# Replacements in a minibinder against a Desulfobacterales cytoplasmic protein

The target was a cytoplasmic protein from Desulfobacterales, possibly a single domain of it.

Target sequence: MNENQRLNDIDFSVDRNNLYREVMYTDLKVASIKKLVPINQDGSDDKSRPTVFIGETQLMTPGGPLPIHAHLEADTFEKAMDNFPRAMEQSFREMVATLQRMQQEQEKEERESSRIIVPGR

Starting binder sequence: SRRRRRFLRRKRRLLRRLRRVLRRMRRRGASPEFIRQAERMLRKMEESDDVDLMELIVAFFEVFQ

Predicted starting complex, target first:
Amino acid sequence: MNENQRLNDIDFSVDRNNLYREVMYTDLKVASIKKLVPINQDGSDDKSRPTVFIGETQLMTPGGPLPIHAHLEADTFEKAMDNFPRAMEQSFREMVATLQRMQQEQEKEERESSRIIVPGR
Amino acid sequence: SRRRRRFLRRKRRLLRRLRRVLRRMRRRGASPEFIRQAERMLRKMEESDDVDLMELIVAFFEVFQ
């Protein structure tokens, strides 16, 4: 397999049909909310596309902070804040389900490898 | 009732699992911030009736302990 062709396939061009003005809001504690206002190529507002809100928070892990983010179903900043806790909980549920599945797959592979004990730390 | 007893048994098992994780974290010298997060979650779980969310919280800490 020629890995150099995959590096040459990276596209750095700006997607001019998917531009947003991004505004960040934070309570300096738990919440970060990005407001993404769609814009035209000349920077003016594109009223044909909806404003998007994205919420983010962090959980601590032994490896450092782990960001959790989700789309917030809202058409105003106030509704985005109202929906933030539920959106973060749902994203947390999805993340934990993924981690549990990966852990179960690793444990299954170790059992099928049978007599080899993976050195632990 | 039978349903209520099963709910209480499940909740107690989840609380025991998280307390066990906390003991391991303290023994292994996990970061104080991570331990405090688990302690806060344990207190919230003691007052919660949402056992499905509690199971997710316990699983999170079991993965990262």

All structures and binding outcomes here were computed by a predictive model, and none was measured.

1. The first mutant carried F34→L in the binder's second helix, where the phenylalanine lay against target M60, T61 and P62. It was less likely to bind, by the model, than its parent, the starting design. No reliable pose emerged. Leucine may be too small to cover this stretch as a flat ring does.

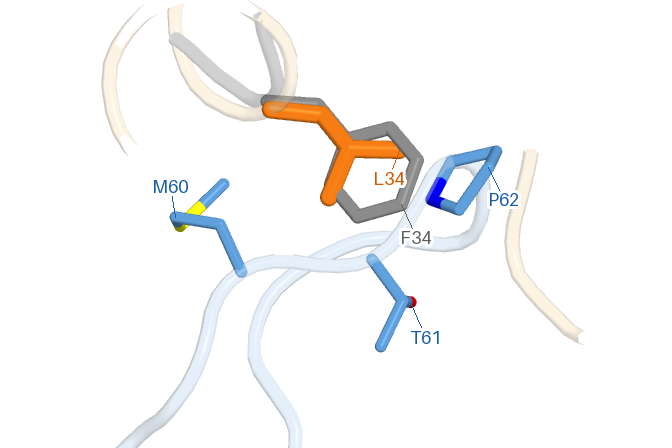
F34→L overlaid on the parent's pose beside target M60, T61 and P62, with the old side chain gray, the new one orange and target residues blue. The close-ups each come from a single predicted structure, whose polar contacts are dashed; some don't hold up in repeat predictions, and the text doesn't count them.

2. Q37→A, one turn along the same helix, removed an amide that hydrogen-bonded to the backbone of target M60. The replacement was predicted to be deleterious, and the binder's placement became uncertain. A methyl group cannot make that bond, which probably helped fix the helix in position.

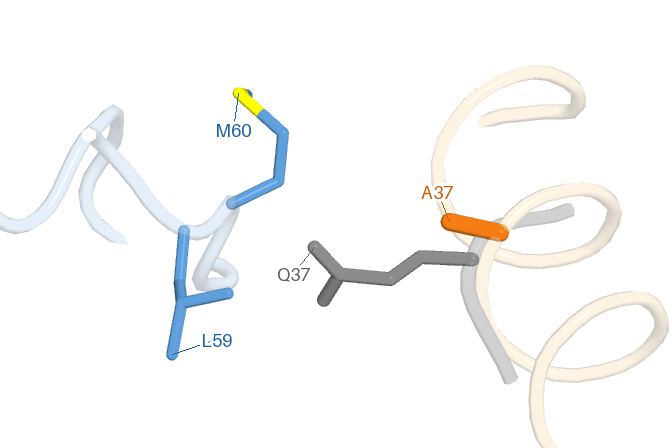
Q37→A overlaid on the parent's pose, with target L59 and M60.

3. Q37→V put a branched, nonpolar side chain in place of the same hydrogen-bonding glutamine. This mutant underperformed the parent in silico, again without a dependable pose. Taken with the alanine, it suggested that the position needs glutamine's reach and polar tip.

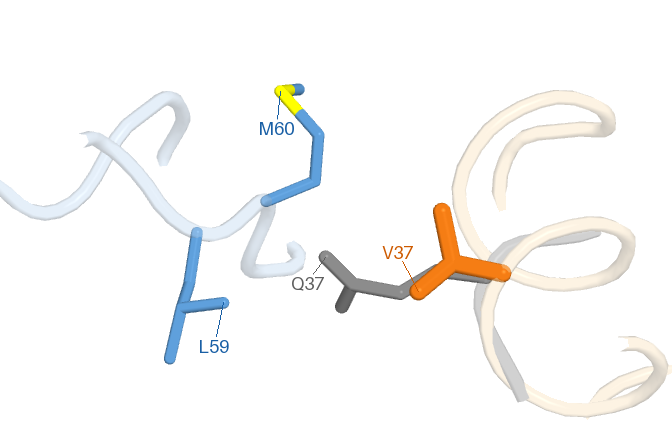
Q37→V superposed on the parent's pose, near target L59 and M60.

4. In the binder's third helix, A59→L enlarged a residue that only grazed target V96 and Q100. The modelled interface deteriorated, and no trustworthy arrangement was found. There may be too little room for leucine so close to the target's helix.

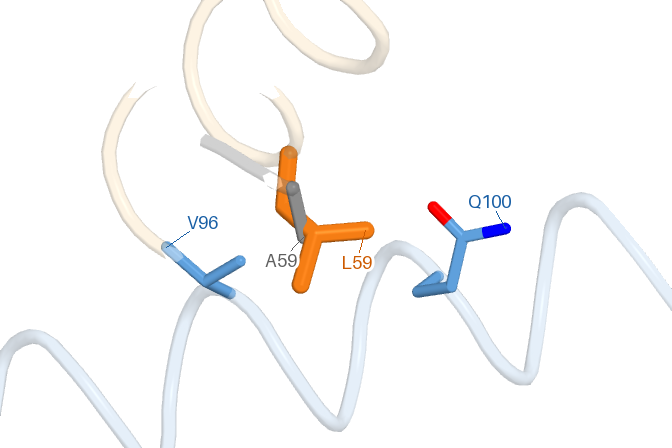
A59→L with target V96 and Q100.

5. F60→I exchanged the binder ring that rested on target L59, F92 and M95 for an aliphatic side chain. By the model, the mutant was less likely to bind, and it could not be docked with confidence. Isoleucine is hydrophobic too, but presumably too short to span those residues.

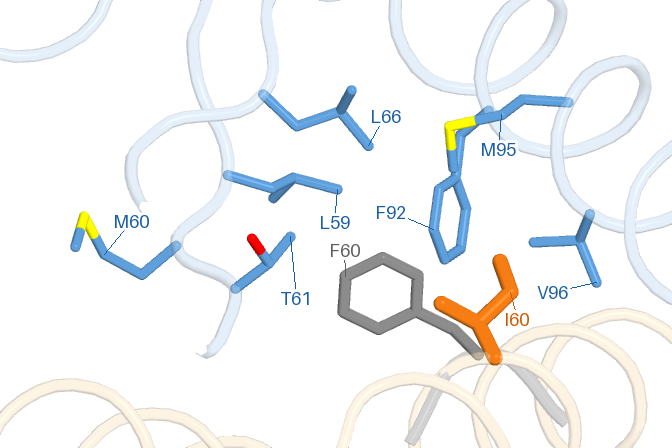
F60→I overlaid on the parent's pose, among target L59, M60, T61, L66, F92, M95 and V96.

6. L53→P replaced a leucine that leaned on target F92 from near the start of the third helix. The prediction was strongly deleterious, leaving no credible pose. Proline lacks a backbone NH and restricts the chain, so it may have distorted the helix as well as giving up leucine's packing.

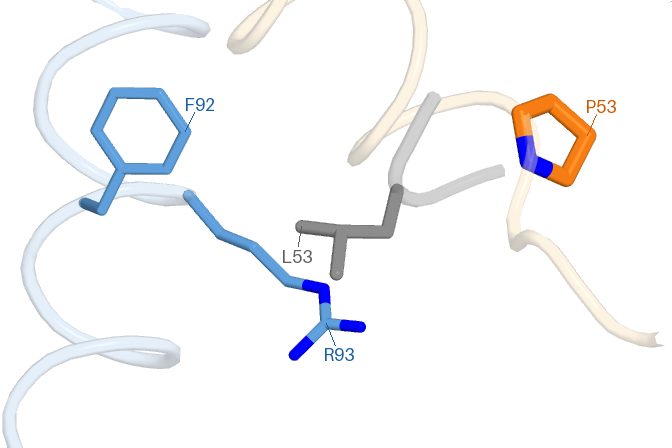
L53→P superposed on the parent's pose, beside target F92 and R93.

7. D50→W changed the loop preceding that helix, where the binder's aspartate formed a salt bridge with target R93. The mutant underperformed in silico and had no well-defined position on the target. Losing the charge was a likely cause, although tryptophan's bulk could also have contributed.

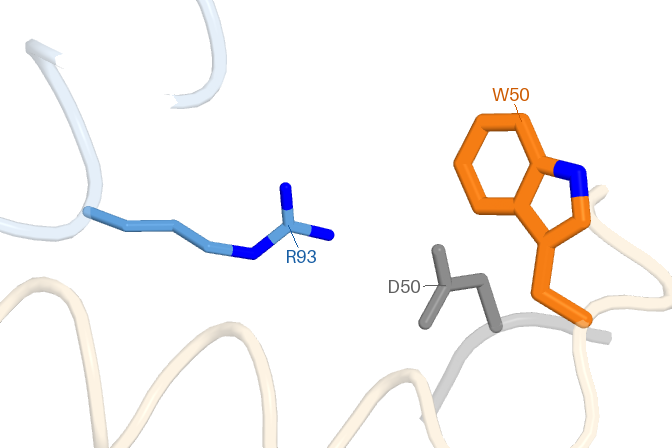
D50→W overlaid on the parent's pose, with target R93.

8. I57→R introduced a charge where the binder's isoleucine packed against target F92. The modelled interface deteriorated, with no pose firm enough to inspect. Arginine was probably costly to bury here, and it added positive charge in the neighbourhood of target R93.

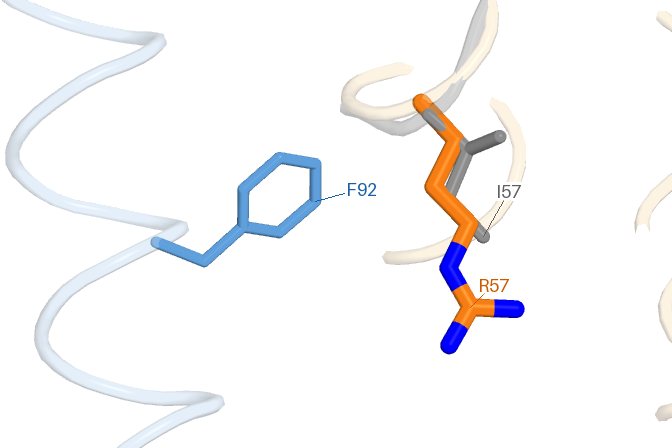
I57→R superposed on the parent's pose, next to target F92.

9. D52→E added one methylene to a third-helix residue that had no consistent contact with the target. The mutant was far more likely to bind, by the model, and became the parent. E52 just brushed target R93, while binder F60 gained a contact with target L99 and binder F64 lost one with target L66. These small shifts hardly explained so large a gain. Glutamate suits a helix better than aspartate and reaches farther toward the arginine, and either property may have helped.

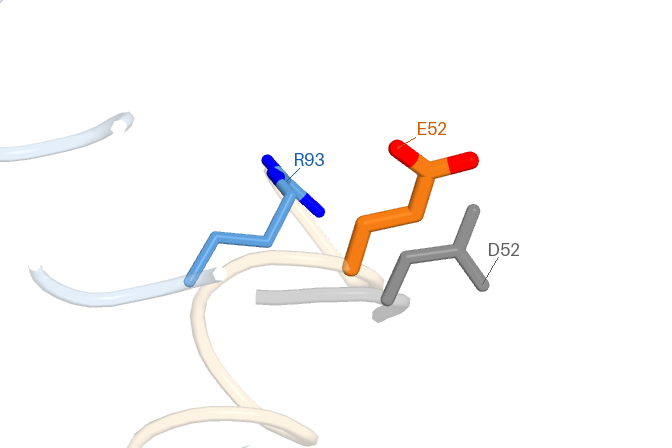
D52→E with target R93.

10. On the new parent, V63→E placed an acid where the binder's valine touched target L99. The replacement was predicted to be deleterious. The glutamate lay against target Q103 instead, and binder F60 also lost touch with L99. A carboxylate was presumably a poor substitute for nonpolar cover over that leucine.

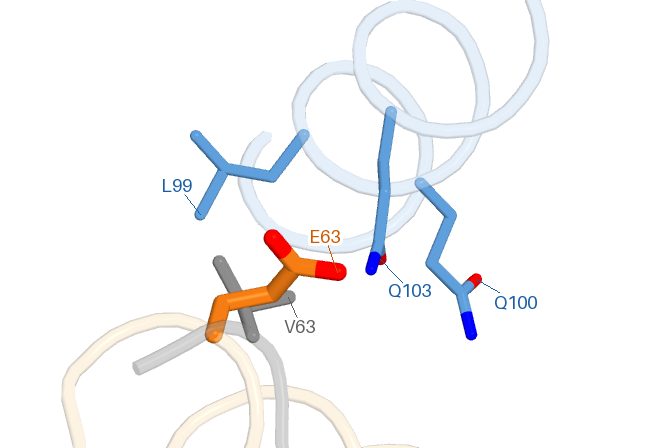
V63→E with target L99, Q100 and Q103.

11. F60→I was tested in the E52 background, where the binder's phenylalanine contacted target L59, F92, M95, V96 and L99. The mutant underperformed its parent by a wide margin in silico and yielded no reliable pose. Whatever E52 contributed, it apparently could not compensate for removing the ring from this hydrophobic patch.

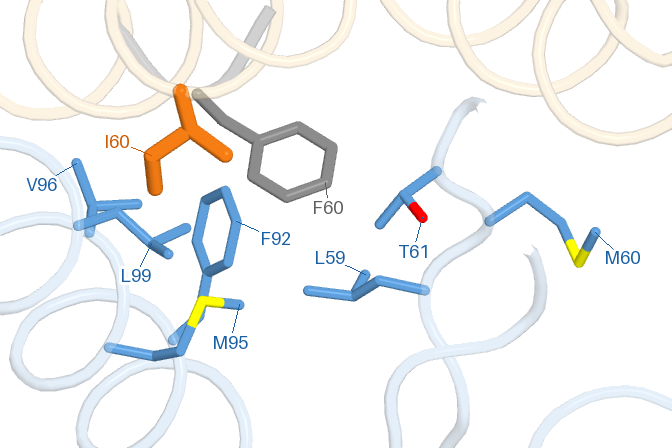
F60→I overlaid on the parent's pose, among target L59, M60, T61, F92, M95, V96 and L99.

12. E33→F, in the second helix, replaced a glutamate that lay against target M60. The modelled interface deteriorated sharply. The phenylalanine still touched M60, and the contact between binder F60 and target L99 disappeared, but the contacts did not account for the size of the drop. Removing an acid from this arginine-rich binder may have mattered.

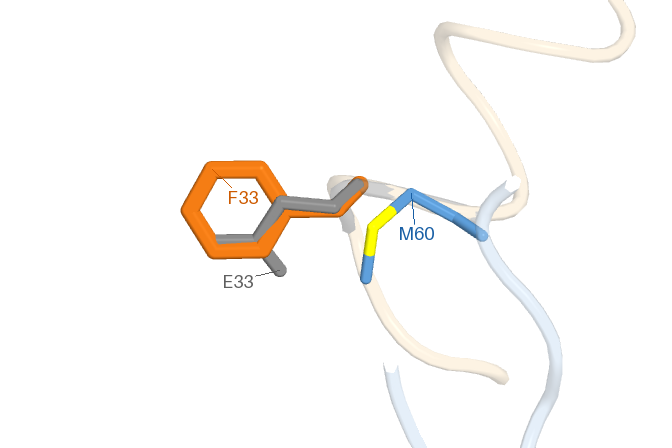
E33→F with target M60.

13. R3→A shortened an arginine in the binder's first helix that made no lasting contact with the target. The change was predicted to be neutral and was not kept. Alanine made no steady contact either, as expected away from the interface. Binder F60 again lost target L99, which suggested that this contact was marginal.

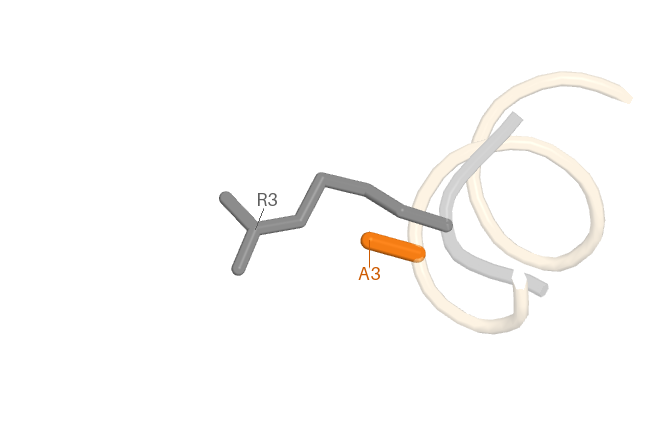
R3→A, with no target residue near enough to be drawn.

14. F60→H offered a smaller, polar ring in place of the binder phenylalanine nestled among target L59, F92, M95, V96 and L99. The model rated the mutant much less likely to bind and could not settle on a pose. Together with isoleucine, histidine implied that the site needs both size and hydrophobicity.

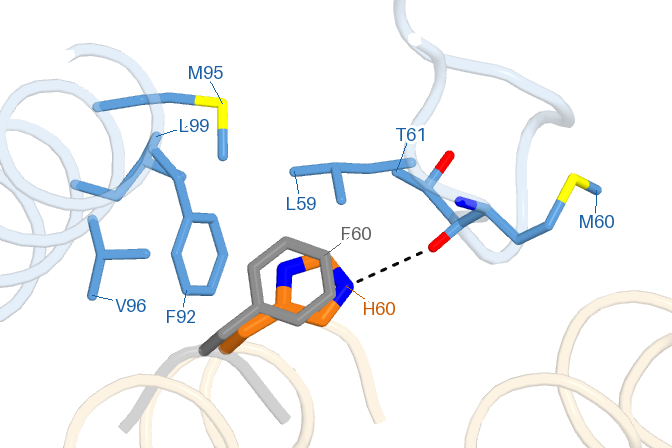
H60 from the F60→H mutant, with target L59, M60, T61, F92, M95, V96 and L99.

15. V63→I added a carbon to the binder valine that packed on target L99. The mutant outperformed the parent in silico and took its place. Isoleucine kept L99 and also reached target Q100, although binder F60 no longer touched L99. Given the result with glutamate, the gain probably came from a little more nonpolar surface against the target's helix.

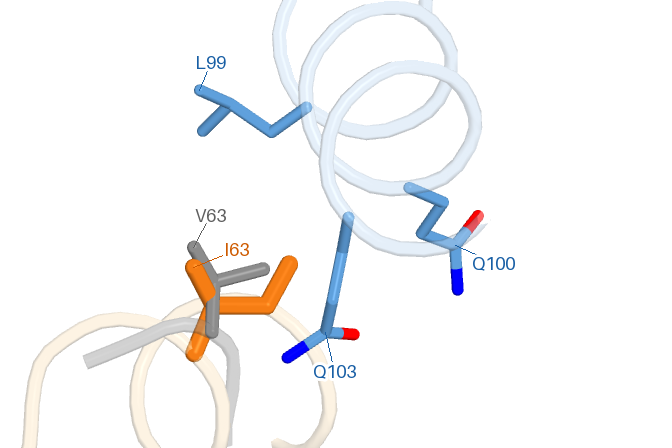
V63→I with target L99, Q100 and Q103.

16. With E52 and I63 in place, L56→A trimmed a third-helix leucine that contacted target F92, R93 and V96. The replacement was predicted to be beneficial and was carried forward. Alanine retained all three neighbours, while a salt bridge that binder E52 made with target R93 in the parent was lost. Leucine may have been bulkier than the space required, with alanine letting the helices sit together more comfortably.

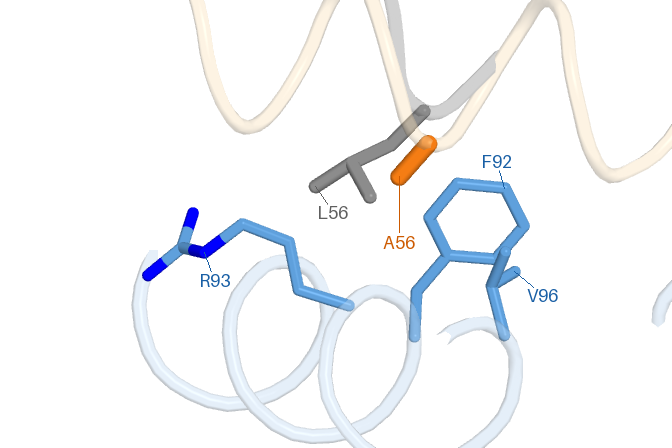
L56→A with target F92, R93 and V96.

17. L53→V shortened the binder leucine that, in this parent, packed on target E89 and F92. The modelled interface was essentially unchanged, so the parent stayed. Valine touched only E89, and binder E52 recovered its salt bridge with target R93, perhaps offsetting the lost packing. This tolerance suggested that proline's earlier penalty owed more to the backbone than to the F92 contact, though the parents differed.

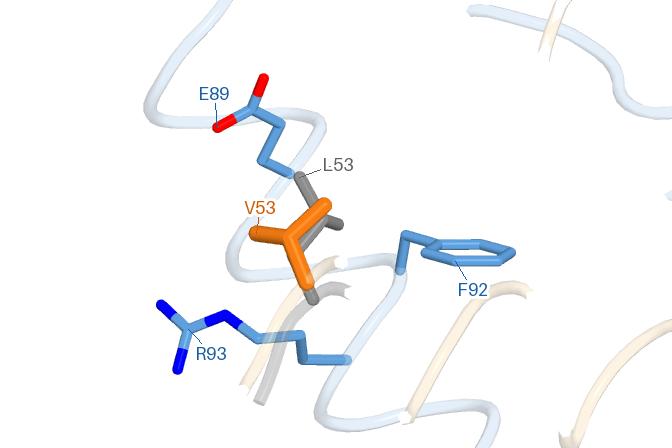
L53→V with target E89, F92 and R93.

The best design combined D52→E, V63→I and L56→A. By the model, it was far more likely to bind than the starting design, and its interface was predicted with confidence.

Final binder sequence: SRRRRRFLRRKRRLLRRLRRVLRRMRRRGASPEFIRQAERMLRKMEESDDVELMEAIVAFFEIFQ

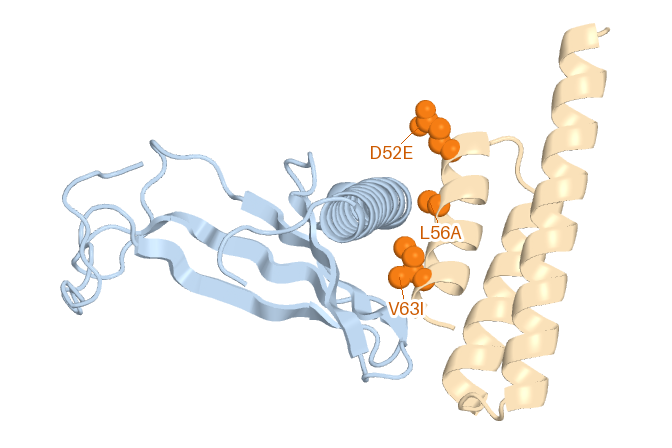
The whole final complex, with the target pale blue, the binder pale orange and the side chains that differ from the start as orange spheres.

The predictions favored a hydrophobic third helix laid against target F92, M95, V96 and L99. At its centre, binder position 60 needed a large nonpolar ring, with phenylalanine preferred to isoleucine or histidine. Isoleucine suited binder positions 57 and 63, where the charged replacements were deleterious in the model. Alanine was favored over leucine at 56 and 59, and position 53 accepted leucine or valine. Binder F64, never varied, covered target T61, P62, L66 and L99.

Along target residues 59 to 62, the model preferred the binder's aromatic F34, the backbone hydrogen bond from Q37, and glutamate over phenylalanine at 33. Near target R93, it favored binder acids: D50 for its salt bridge, and glutamate over aspartate at 52, even without a steady bridge. Binder K44, also untested, paired with target E89, which lay close to the like charge of binder D50. The changes to avoid, on these predictions, were shrinking the rings at 34 and 60, stripping the polar groups from 33, 37 or 50, putting charge or excess bulk on the packing face, and placing proline at 53.